An antibody Fv against a Streptomyces peptidoglycan-binding protein

The surface this binder covers is a patch of helices and loops, with both charged and nonpolar side chains, on a peptidoglycan-binding protein from an unclassified Streptomyces. The sequence shown may be just one domain of that protein. All structures and binding effects here are computed, and none is measured.

Target sequence: MLSVGSRGPDVVDLQQRLQGIGLYTGAADGYFDVSLQTALRRYQTARNIPQEDGAYGPLTRVVLTAETG

Starting Fv: VH: QVQLVQSGAEVKKPGASVKVSCKASGYTFIVYDISWVRQAPGQGIEWMGWINSVTGSTNYAQKVQGRVTMTTDRSTSTAYMDLRSLRSDDTAVYYCARVHYDYSPGSYPYPYLDVWGQGTTVTVSS VL: DVVMTQSPLSLPVTLGQPASISCRSSQSLVDSDGIIYFNWFQQRPGQSPRRLIYKASNRASGVPDRFSGSGSGTDFTLKISRVEAEDVGFYYCMQTLERPYTFGGGTKVEIK

Co-folded model of the target and the binder:
């Protein structure tokens, strides 16, 4: 599960997917910051994933990767 | 062709249950969510609830809370709406609709009901 | 819940003439992002509803340009510049700012 402060290639992938749908405008720099968390929370609210609020876990990953291929 | 095809009309007595199916085709089922609405004879449209097609998470309108269960079956790309303890004022046409999201930076994703099923008439008569 | 109030409830029209339908919400449908969470749907006789207008003024794919939406905040209008026979039916506004999403009571458009 990724959250604020997480680093690495999995964070880059998350950033790129949220950029691709137009929800995240920050850099895909592999650092999970508050701006990434805000975009992720908006996605989770819209898609009704309250279980992972602000964190990138298995439920959000399945939904986001299905949508972004 | 994106399509939602619903099960056929139902006639029920008060106190019974009804389960309406909504089979999706022409798109990847788990990418979109499903919403259910209903329209009583001569009345407007009432939103009943919503289900995430991947997680099964639901959000129900308060008016039907406790009597409705919405589910999905990913293997058949089918959504279901089960309404229990039927009353005469549940007589309506029930629609499923696909929820499409439009995304913009700095805003919540914009949901809209872009494809609707053909409707299922449920008649509850004593 | 957000209350959506449509007027008129019945709108008899003459073919080729303009028509206008109003919808008022009990609270602003503009979010802090400037997006307007307001939609119009068309329901022809015997058919399921279809999306007509989204974000208050954007026509959905396949919707003729004689349909236009306008408004912001709490007051919204759907206009048909020249009514055609196929435009007969019910029109509903819908807000998607807050759950439960709510619809207006509908406006019946019919040829007089």
């Amino acid at each position: 599960m990724l959250s604020v402060g997480s680093r690495g290639p999995d964070v880059v992938d998350l950033q790129q997917r949220l950029q691709g749908i137009g929800l995240y405008t920050g850099a895909a720099d592999g650092y999970f910051d508050v701006s990434l968390q805000t975009a992720l929370r908006r996605y989770q609210t819209a898609r009704n994933i309250p279980q992972e609020d602000g964190a990138y876990g298995p439920l959000t990953r399945v939904v986001l990767t299905a949508e972004t291929g | 062709q994106v399509q939602l095809v619903q099960s056929g009309a139902e006639v029920k007595k008060p106190g019974a249950s009804v389960k309406v199916s909504c089979k999706a085709s022409g798109y990847t089922f788990i990418v979109y969510d499903i919403s259910w609405v209903r329209q009583a004879p001569g009345q407007g449209i009432e939103w009943m609830g919503w289900i995430n097609s991947v997680t099964g998470s639901t959000n129900y309108a308060q008016k039907v809370q406790g009597r409705v269960t919405m589910t999905t079956d990913r293997s058949t790309s089918t959504a279901y709406m089960d309404l229990r303890s039927l009353r005469s004022d549940d007589t309506a046409v029930y629609y499923c609709a696909r929820v499409h999201y439009d995304y913009s930076p700095g805003s919540y994703p914009y949901p809209y009901l872009d494809v609707w099923g053909q409707g299922t008439t449920v008649t509850v008569s004593s | 819940d957000v209350v959506m109030t449509q007027s008129p409830l019945s709108l008899p029209v003459t073919l080729g003439q303009p028509a206008s339908i109003s919808c008022r919400s009990s609270q602003s449908l503009v979010d802090s992002d400037g997006i307007i969470y307001f939609n119009w749907f068309q329901q022809r006789p015997g058919q399921s509803p279809r999306r007509l207008i989204y974000k208050a003024s954007n026509r959905a794919s396949g919707v003729p340009d004689r349909f236009s939406g306008s408004g912001s905040g709490t007051d919204f209008t759907l206009k048909i510049s020249r009514v055609e026979a196929e435009d007969v039916g019910f029109y509903y506004c819908m807000q998607t700012l807050e759950r439960p999403y709510t619809f207006g009571g509908g406006t019946k458009v019919e040829i007089k």

The helices contribute Ile21, Arg42, Tyr43, Thr45, Ala46, Arg47, Leu59, Val62, Val63, Ala66 and Glu67, and the loops add Gly22, Leu23, Thr25, Asn48, Ile49 and Gln51. Binder residues are marked HC (heavy chain) or LC (light chain), and unmarked residues are the target's. Numbering runs sequentially along each chain. Each design is made from the current lead and compared with it, beginning with the starting Fv.

1. What does a larger aromatic ring in CDR-H3, HC Tyr108Trp, do? The starting Fv cannot be placed reliably on the target, so the tyrosine has no known partners. Predicted binding stays about the same. The tryptophan design's position is equally uncertain, and the starting Fv remains the current lead.

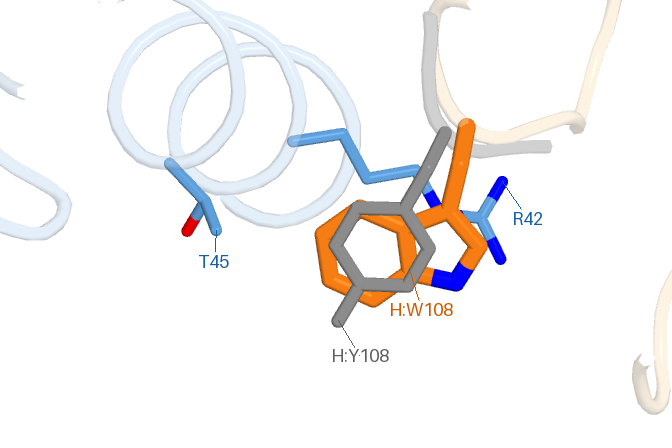
HC Tyr108Trp near target Arg42 and Thr45, with the old side chain gray, the new one orange and target residues blue. The close-ups each come from a single predicted structure, whose polar contacts are dashed; a bond that most other predictions lack is treated as absent in the text.

2. What happens when HC Asp33Ser in CDR-H1 is combined with HC Tyr103Ile in CDR-H3? Neither original residue has contacts we can trust. The pair is predicted to impair binding and is dropped. A charge and an aromatic ring go together, and with no reliable structure we cannot say which loss matters.

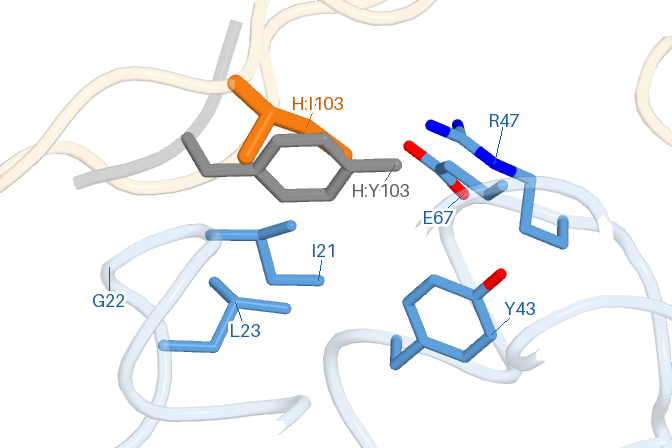
HC Tyr103Ile with target Ile21, Gly22, Leu23, Tyr43, Arg47 and Glu67.

3. How does the light chain respond to LC Arg99Phe in CDR-L3? The arginine's partners are unknown at this stage. This design is less likely to bind, by the model, so the arginine stays. Phenylalanine lacks its charge and hydrogen-bond donors, which may matter, but the complex is too uncertain to tell.

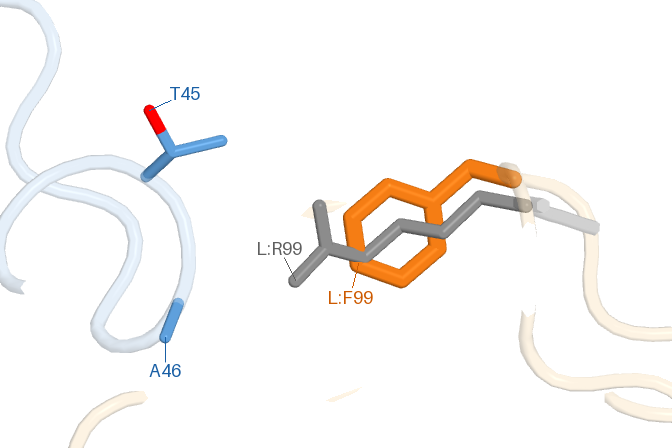
LC Arg99Phe beside target Thr45 and Ala46.

4. What comes of putting an acid into CDR-H3 with HC Gly106Asp? The glycine has no dependable placement against the target. The substitution is computed to be roughly neutral and is not kept. HC Asp106 does hydrogen-bond to Arg42, but through its backbone, a contact that needs no acidic side chain.

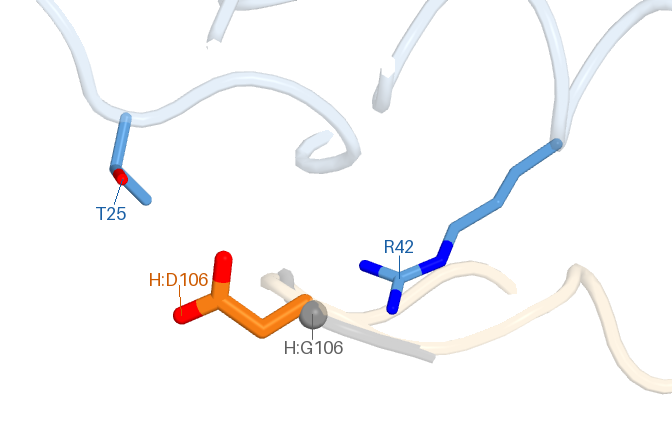
HC Gly106Asp with target Thr25 and Arg42.

5. And a positive charge in CDR-H1, HC Val31Lys? The valine, too, has no established contacts. The modelled interaction gets stronger, and this design becomes the current lead. The Fv now has a credible position, with HC Lys31 just brushing Ala66 and Glu67. Attraction to the acidic Glu67 is a plausible reason, although no salt bridge appears.

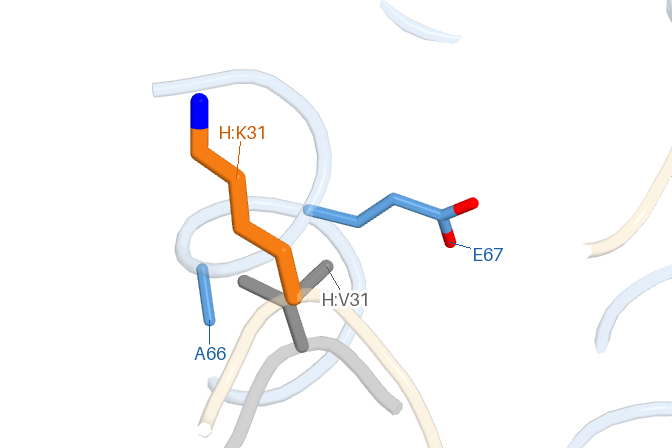
HC Val31Lys next to target Ala66 and Glu67.

6. What follows from shrinking two side chains at once, with HC Ile30Gly and HC Tyr101Leu? The isoleucine rests on Ala66, and the tyrosine on Ala46 and Arg47. Together the substitutions are predicted to improve binding, and both are carried forward. The HC Gly30 backbone hydrogen-bonds to Arg47, while HC Leu101 keeps the tyrosine's partners. HC Asp33 now lies against Arg47, and HC Trp50 loses its packing on Arg47 and Asn48. The loops may settle better around Arg47, but neither substitution can take the credit alone.

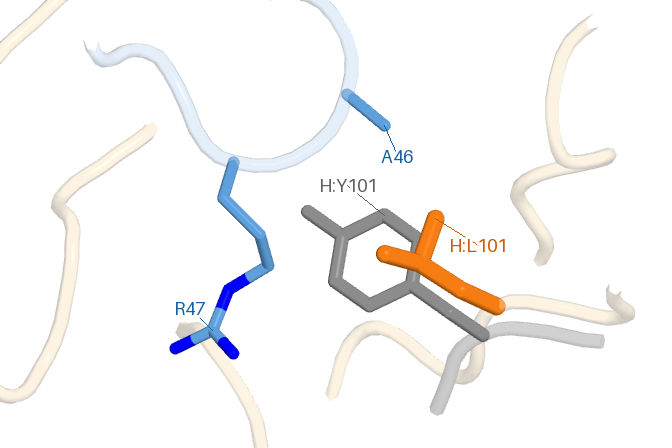
HC Tyr101Leu against target Ala46 and Arg47.

7. Does HC Tyr32His make a difference in CDR-H1, where the tyrosine only grazes Arg47? It is computed to be favorable, and the histidine joins the current lead. HC His32 touches Arg47 just as lightly, so the contacts do not explain the gain.

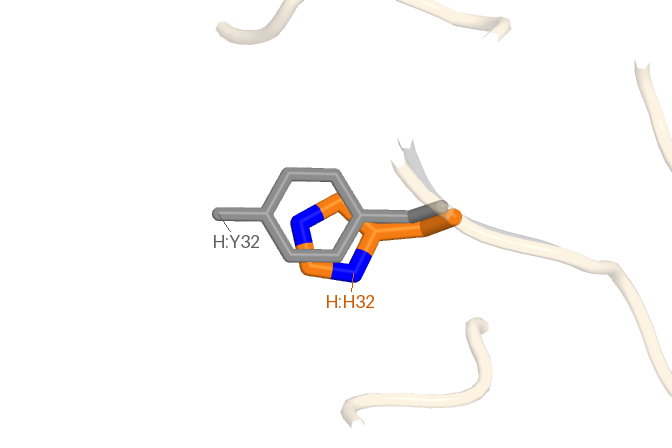
HC Tyr32His, with no target residue close enough to be drawn.

8. What about removing a CDR-H2 side chain with HC Asn59Gly? The asparagine makes only glancing contact with Asn48. The modelled interaction hardly changes, and the current lead stands. Glycine keeps that faint contact, which suggests that the amide contributes little.

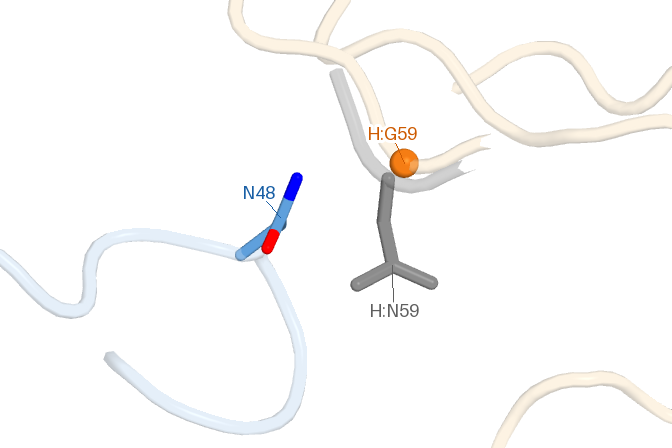
HC Asn59Gly near target Asn48.

9. Suppose two starting residues return, through HC Lys31Val and HC Leu101Tyr? In the current lead, the lysine lies against Glu67 and the leucine against Ala46 and Arg47. The double reversal is computed to be unfavorable and is discarded. Both restored residues keep those partners, and HC Tyr101 even adds a hydrogen bond to the Ala46 backbone, so an extra bond is no guarantee of a gain. Losing the positive charge near Glu67 would fit design 5, but the two effects are not separated here.

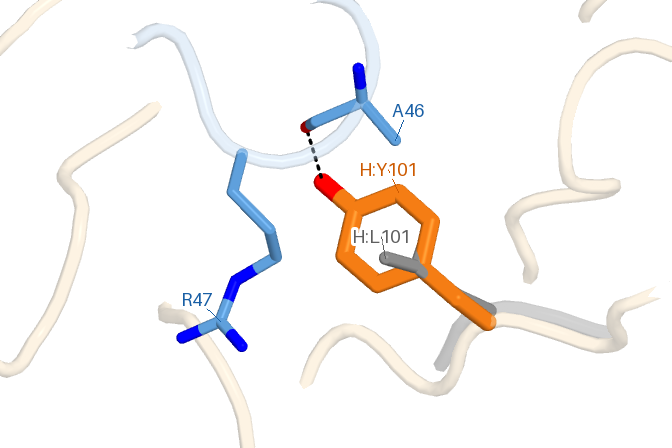
HC Leu101Tyr with target Ala46 and Arg47.

10. How does an aromatic ring fare in place of an acid, with HC Asp33Tyr? The aspartate presses against Arg47 and forms a salt bridge with it. This design is far less likely to bind, by the model, and is rejected. It can no longer be placed with confidence. Tyrosine can stack on arginine in principle, but here it probably costs the charge pairing and crowds the site.

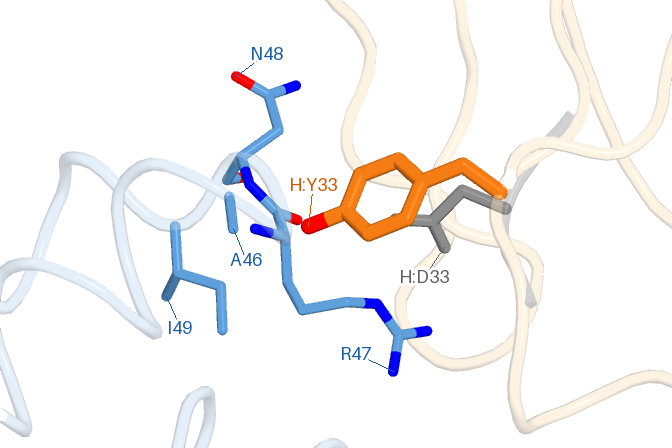
HC Asp33Tyr, with the variant laid onto the earlier design's pose, near target Ala46, Arg47, Asn48 and Ile49.

11. What if the replacement is small and polar, HC Asp33Ser, this time on its own? The same packing and salt bridge with Arg47 are at stake. The modelled interaction gets much weaker, and the aspartate stays. HC Ser33 scarcely reaches Arg47. Serine adds no bulk, so the missing charge pair and packing are the likely cause.

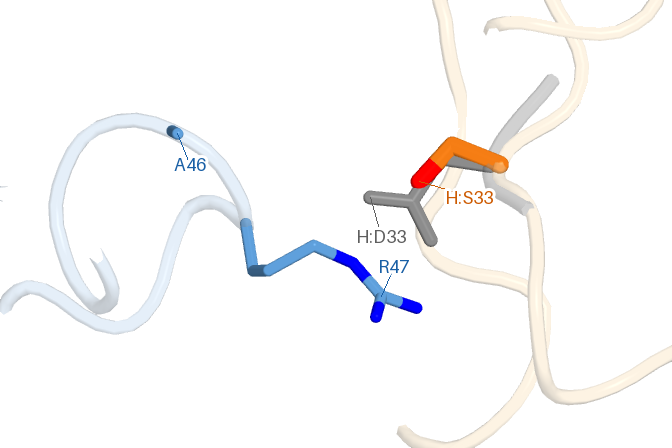
HC Asp33Ser beside target Ala46 and Arg47.

12. Then what does HC Asp33Glu do, keeping the charge that pairs with Arg47 but adding one methylene? It is predicted to impair binding severely and is not kept. Yet HC Glu33 retains both the packing and the salt bridge, so the contacts alone do not account for the loss. Perhaps the longer chain reaches Arg47 only with strain. Taken with tyrosine and serine, this suggests that length matters as well as charge.

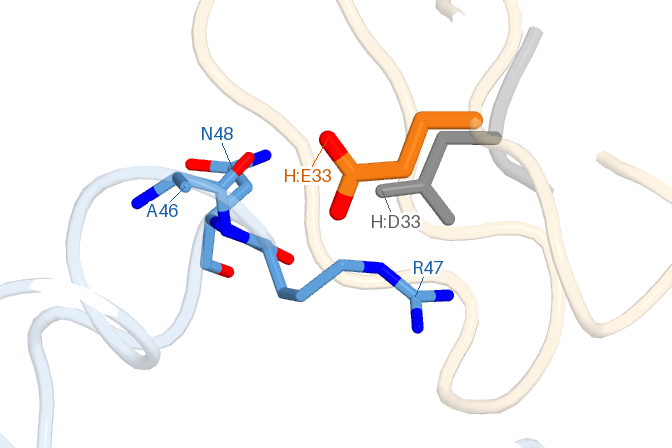
HC Asp33Glu with target Ala46, Arg47 and Asn48.

13. What is the effect of more bulk in CDR-H3, with HC Ser107Tyr? The serine lightly touches Leu23 and Arg42. Predicted binding is about level, so the current lead is unchanged. The tyrosine touches the same pair no more firmly, and its ring seems to find little to bury against. Elsewhere HC Pro105 gains packing on Gly22 and LC Asp33 forms a salt bridge with Arg42, without a net benefit.

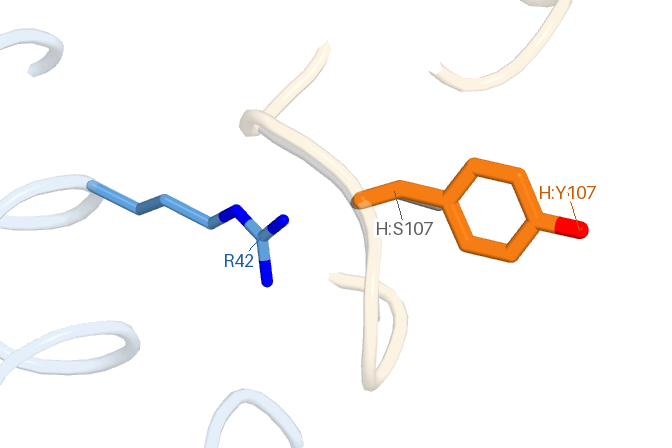
HC Ser107Tyr near target Arg42.

14. How do HC Asp33Trp and HC Leu101Val work together, one residue growing as the other shrinks? The aspartate is salt-bridged to Arg47, and the leucine covers Ala46 and Arg47. The combination is computed to be highly unfavorable and is dropped. No trustworthy arrangement of the complex remains. Loss of the aspartate could be enough, judging by designs 10 to 12, so we learn little about the valine.

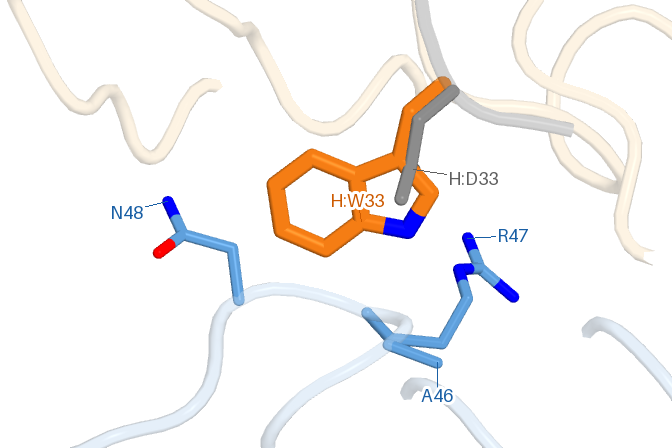
HC Asp33Trp, with the variant laid onto the earlier design's pose, beside target Ala46, Arg47 and Asn48.

15. What does the small step of HC Gly106Ser bring? The glycine hydrogen-bonds to Arg42 through its backbone. The modelled interaction gets weaker, and glycine is retained. Serine keeps that bond, but the Fv shifts on the target. The HC Gly30 bond to Arg47, the HC Asp33 packing on Arg47 and the HC Ser57 bond to the Asn48 backbone all disappear, which probably accounts for the loss. Aspartate here was neutral in the starting Fv, so the cost may depend on having a settled interface to disturb.

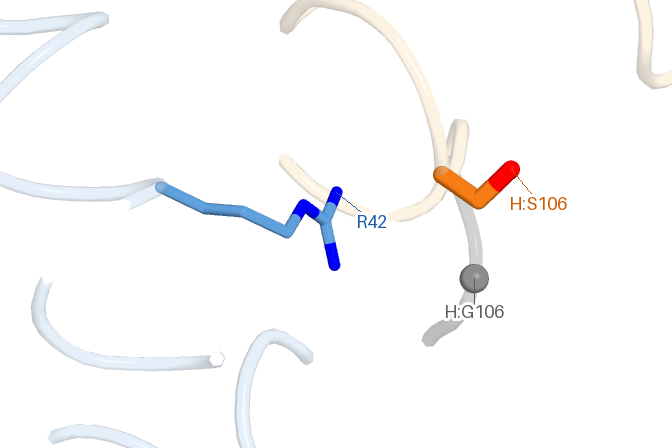
HC Gly106Ser near target Arg42, with the old binder laid onto the new pose.

16. What does HC Tyr103Ile do by itself? The tyrosine nestles among Ile21, Leu23, Tyr43 and Glu67, and hydrogen-bonds to Glu67. The design is much less likely to bind, by the model, and is set aside. Isoleucine packs only against Gly22 and Leu23, and HC Ser57 loses its bond to the Asn48 backbone. This site appears to need a long, flat ring with a polar tip, and a short branched chain offers neither.

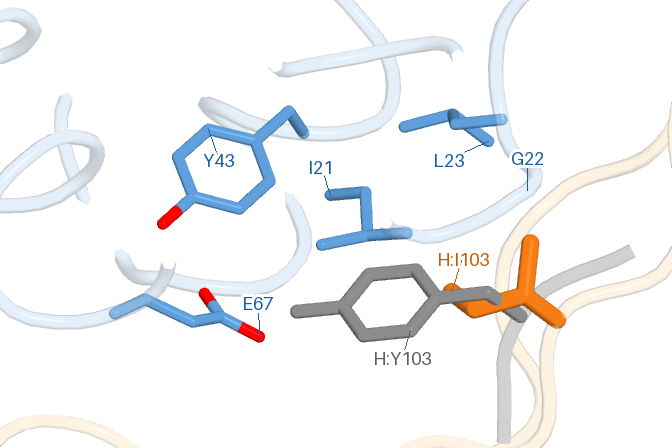
HC Tyr103Ile among target Ile21, Gly22, Leu23, Tyr43 and Glu67.

17. How does HC Thr55Ile play out in CDR-H2? The threonine skims Leu59, Val62 and Val63. The substitution is predicted to improve binding and enters the current lead. HC Ile55 packs against Ile49, Leu59 and Val63. Isoleucine keeps threonine's branched shape but trades the hydroxyl for more hydrocarbon, which likely lets it bury more of this nonpolar patch.

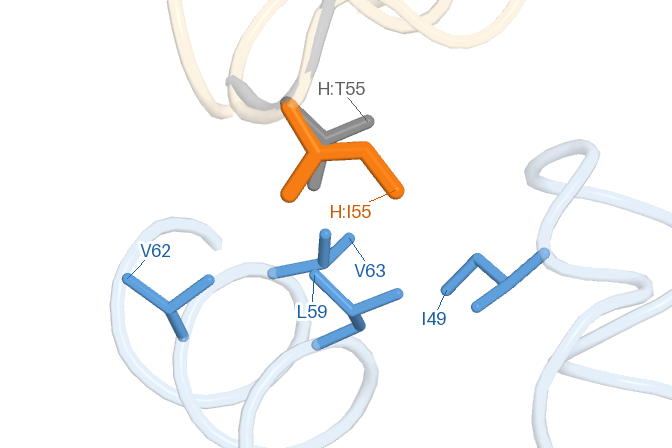
HC Thr55Ile with target Ile49, Leu59, Val62 and Val63.

18. What happens with HC Asp33Trp when HC Leu101 is left in place? The aspartate still packs on Arg47 and pairs with its charge. The substitution is computed to be strongly unfavorable and is not adopted. Again the Fv has no dependable position on the target. Tryptophan is thus enough to cause a large predicted loss without the valine of design 14, presumably because it has neither the charge nor the compact size of aspartate.

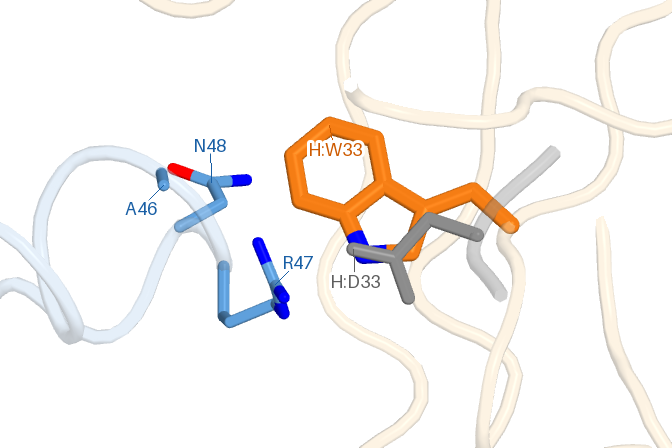
HC Asp33Trp near target Ala46, Arg47 and Asn48.

The best overall is design 17, which carries HC Ile30Gly, Val31Lys, Tyr32His, Thr55Ile and Tyr101Leu. It is far more likely to bind than the starting Fv, by the model, and its interface is predicted with confidence.

Final Fv: VH: QVQLVQSGAEVKKPGASVKVSCKASGYTFGKHDISWVRQAPGQGIEWMGWINSVIGSTNYAQKVQGRVTMTTDRSTSTAYMDLRSLRSDDTAVYYCARVHLDYSPGSYPYPYLDVWGQGTTVTVSS VL: DVVMTQSPLSLPVTLGQPASISCRSSQSLVDSDGIIYFNWFQQRPGQSPRRLIYKASNRASGVPDRFSGSGSGTDFTLKISRVEAEDVGFYYCMQTLERPYTFGGGTKVEIK

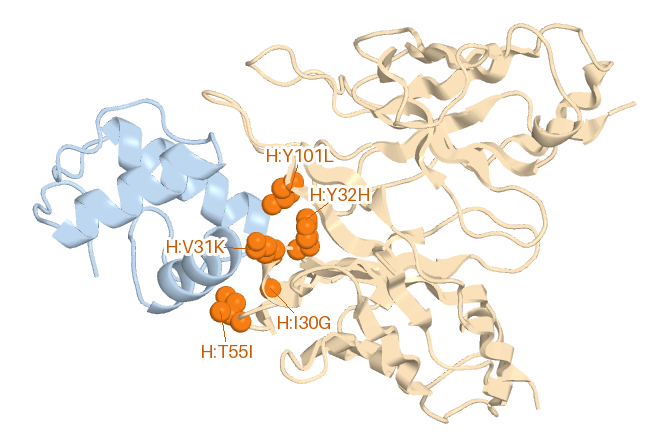
The whole final complex, with the target pale blue, the binder pale orange and side chains that differ from the start as orange spheres.

What, then, does this target want from a binder? The predictions favor an interface centered on Arg47, with a short acid, HC Asp33, pairing with its charge. Around it, HC Gly30 offers a backbone hydrogen bond, HC Leu101 covers Ala46 and Arg47, and HC Asn52 bonds to the Arg47 backbone. The glycine and leucine are favored as a pair, and HC His32 is preferred to tyrosine for reasons that remain unclear.

On either side, the predictions favor matched chemistry. HC Tyr103 supplies a ring for Ile21, Leu23 and Tyr43 and a hydrogen bond for Glu67, which also has the positive HC Lys31 against it. The patch of Ile49, Leu59, Val62, Val63 and Ala66 suits branched nonpolar residues, HC Val54 and Ile55. Completing the modelled interface, HC Ser57 and Thr58 hydrogen-bond to Asn48, HC Gly106 to Arg42, and LC Arg99 to the Thr45 backbone, while HC Pro105, Tyr108 and Pro109 add packing.

The predictions argue most strongly against replacing HC Asp33, even with glutamate, and against trading HC Tyr103 for isoleucine. They also disfavor serine at HC 106 and, on less certain structural grounds, phenylalanine at LC 99. The changes tried at the lightly touching HC 59 and HC 107 offer no predicted gain.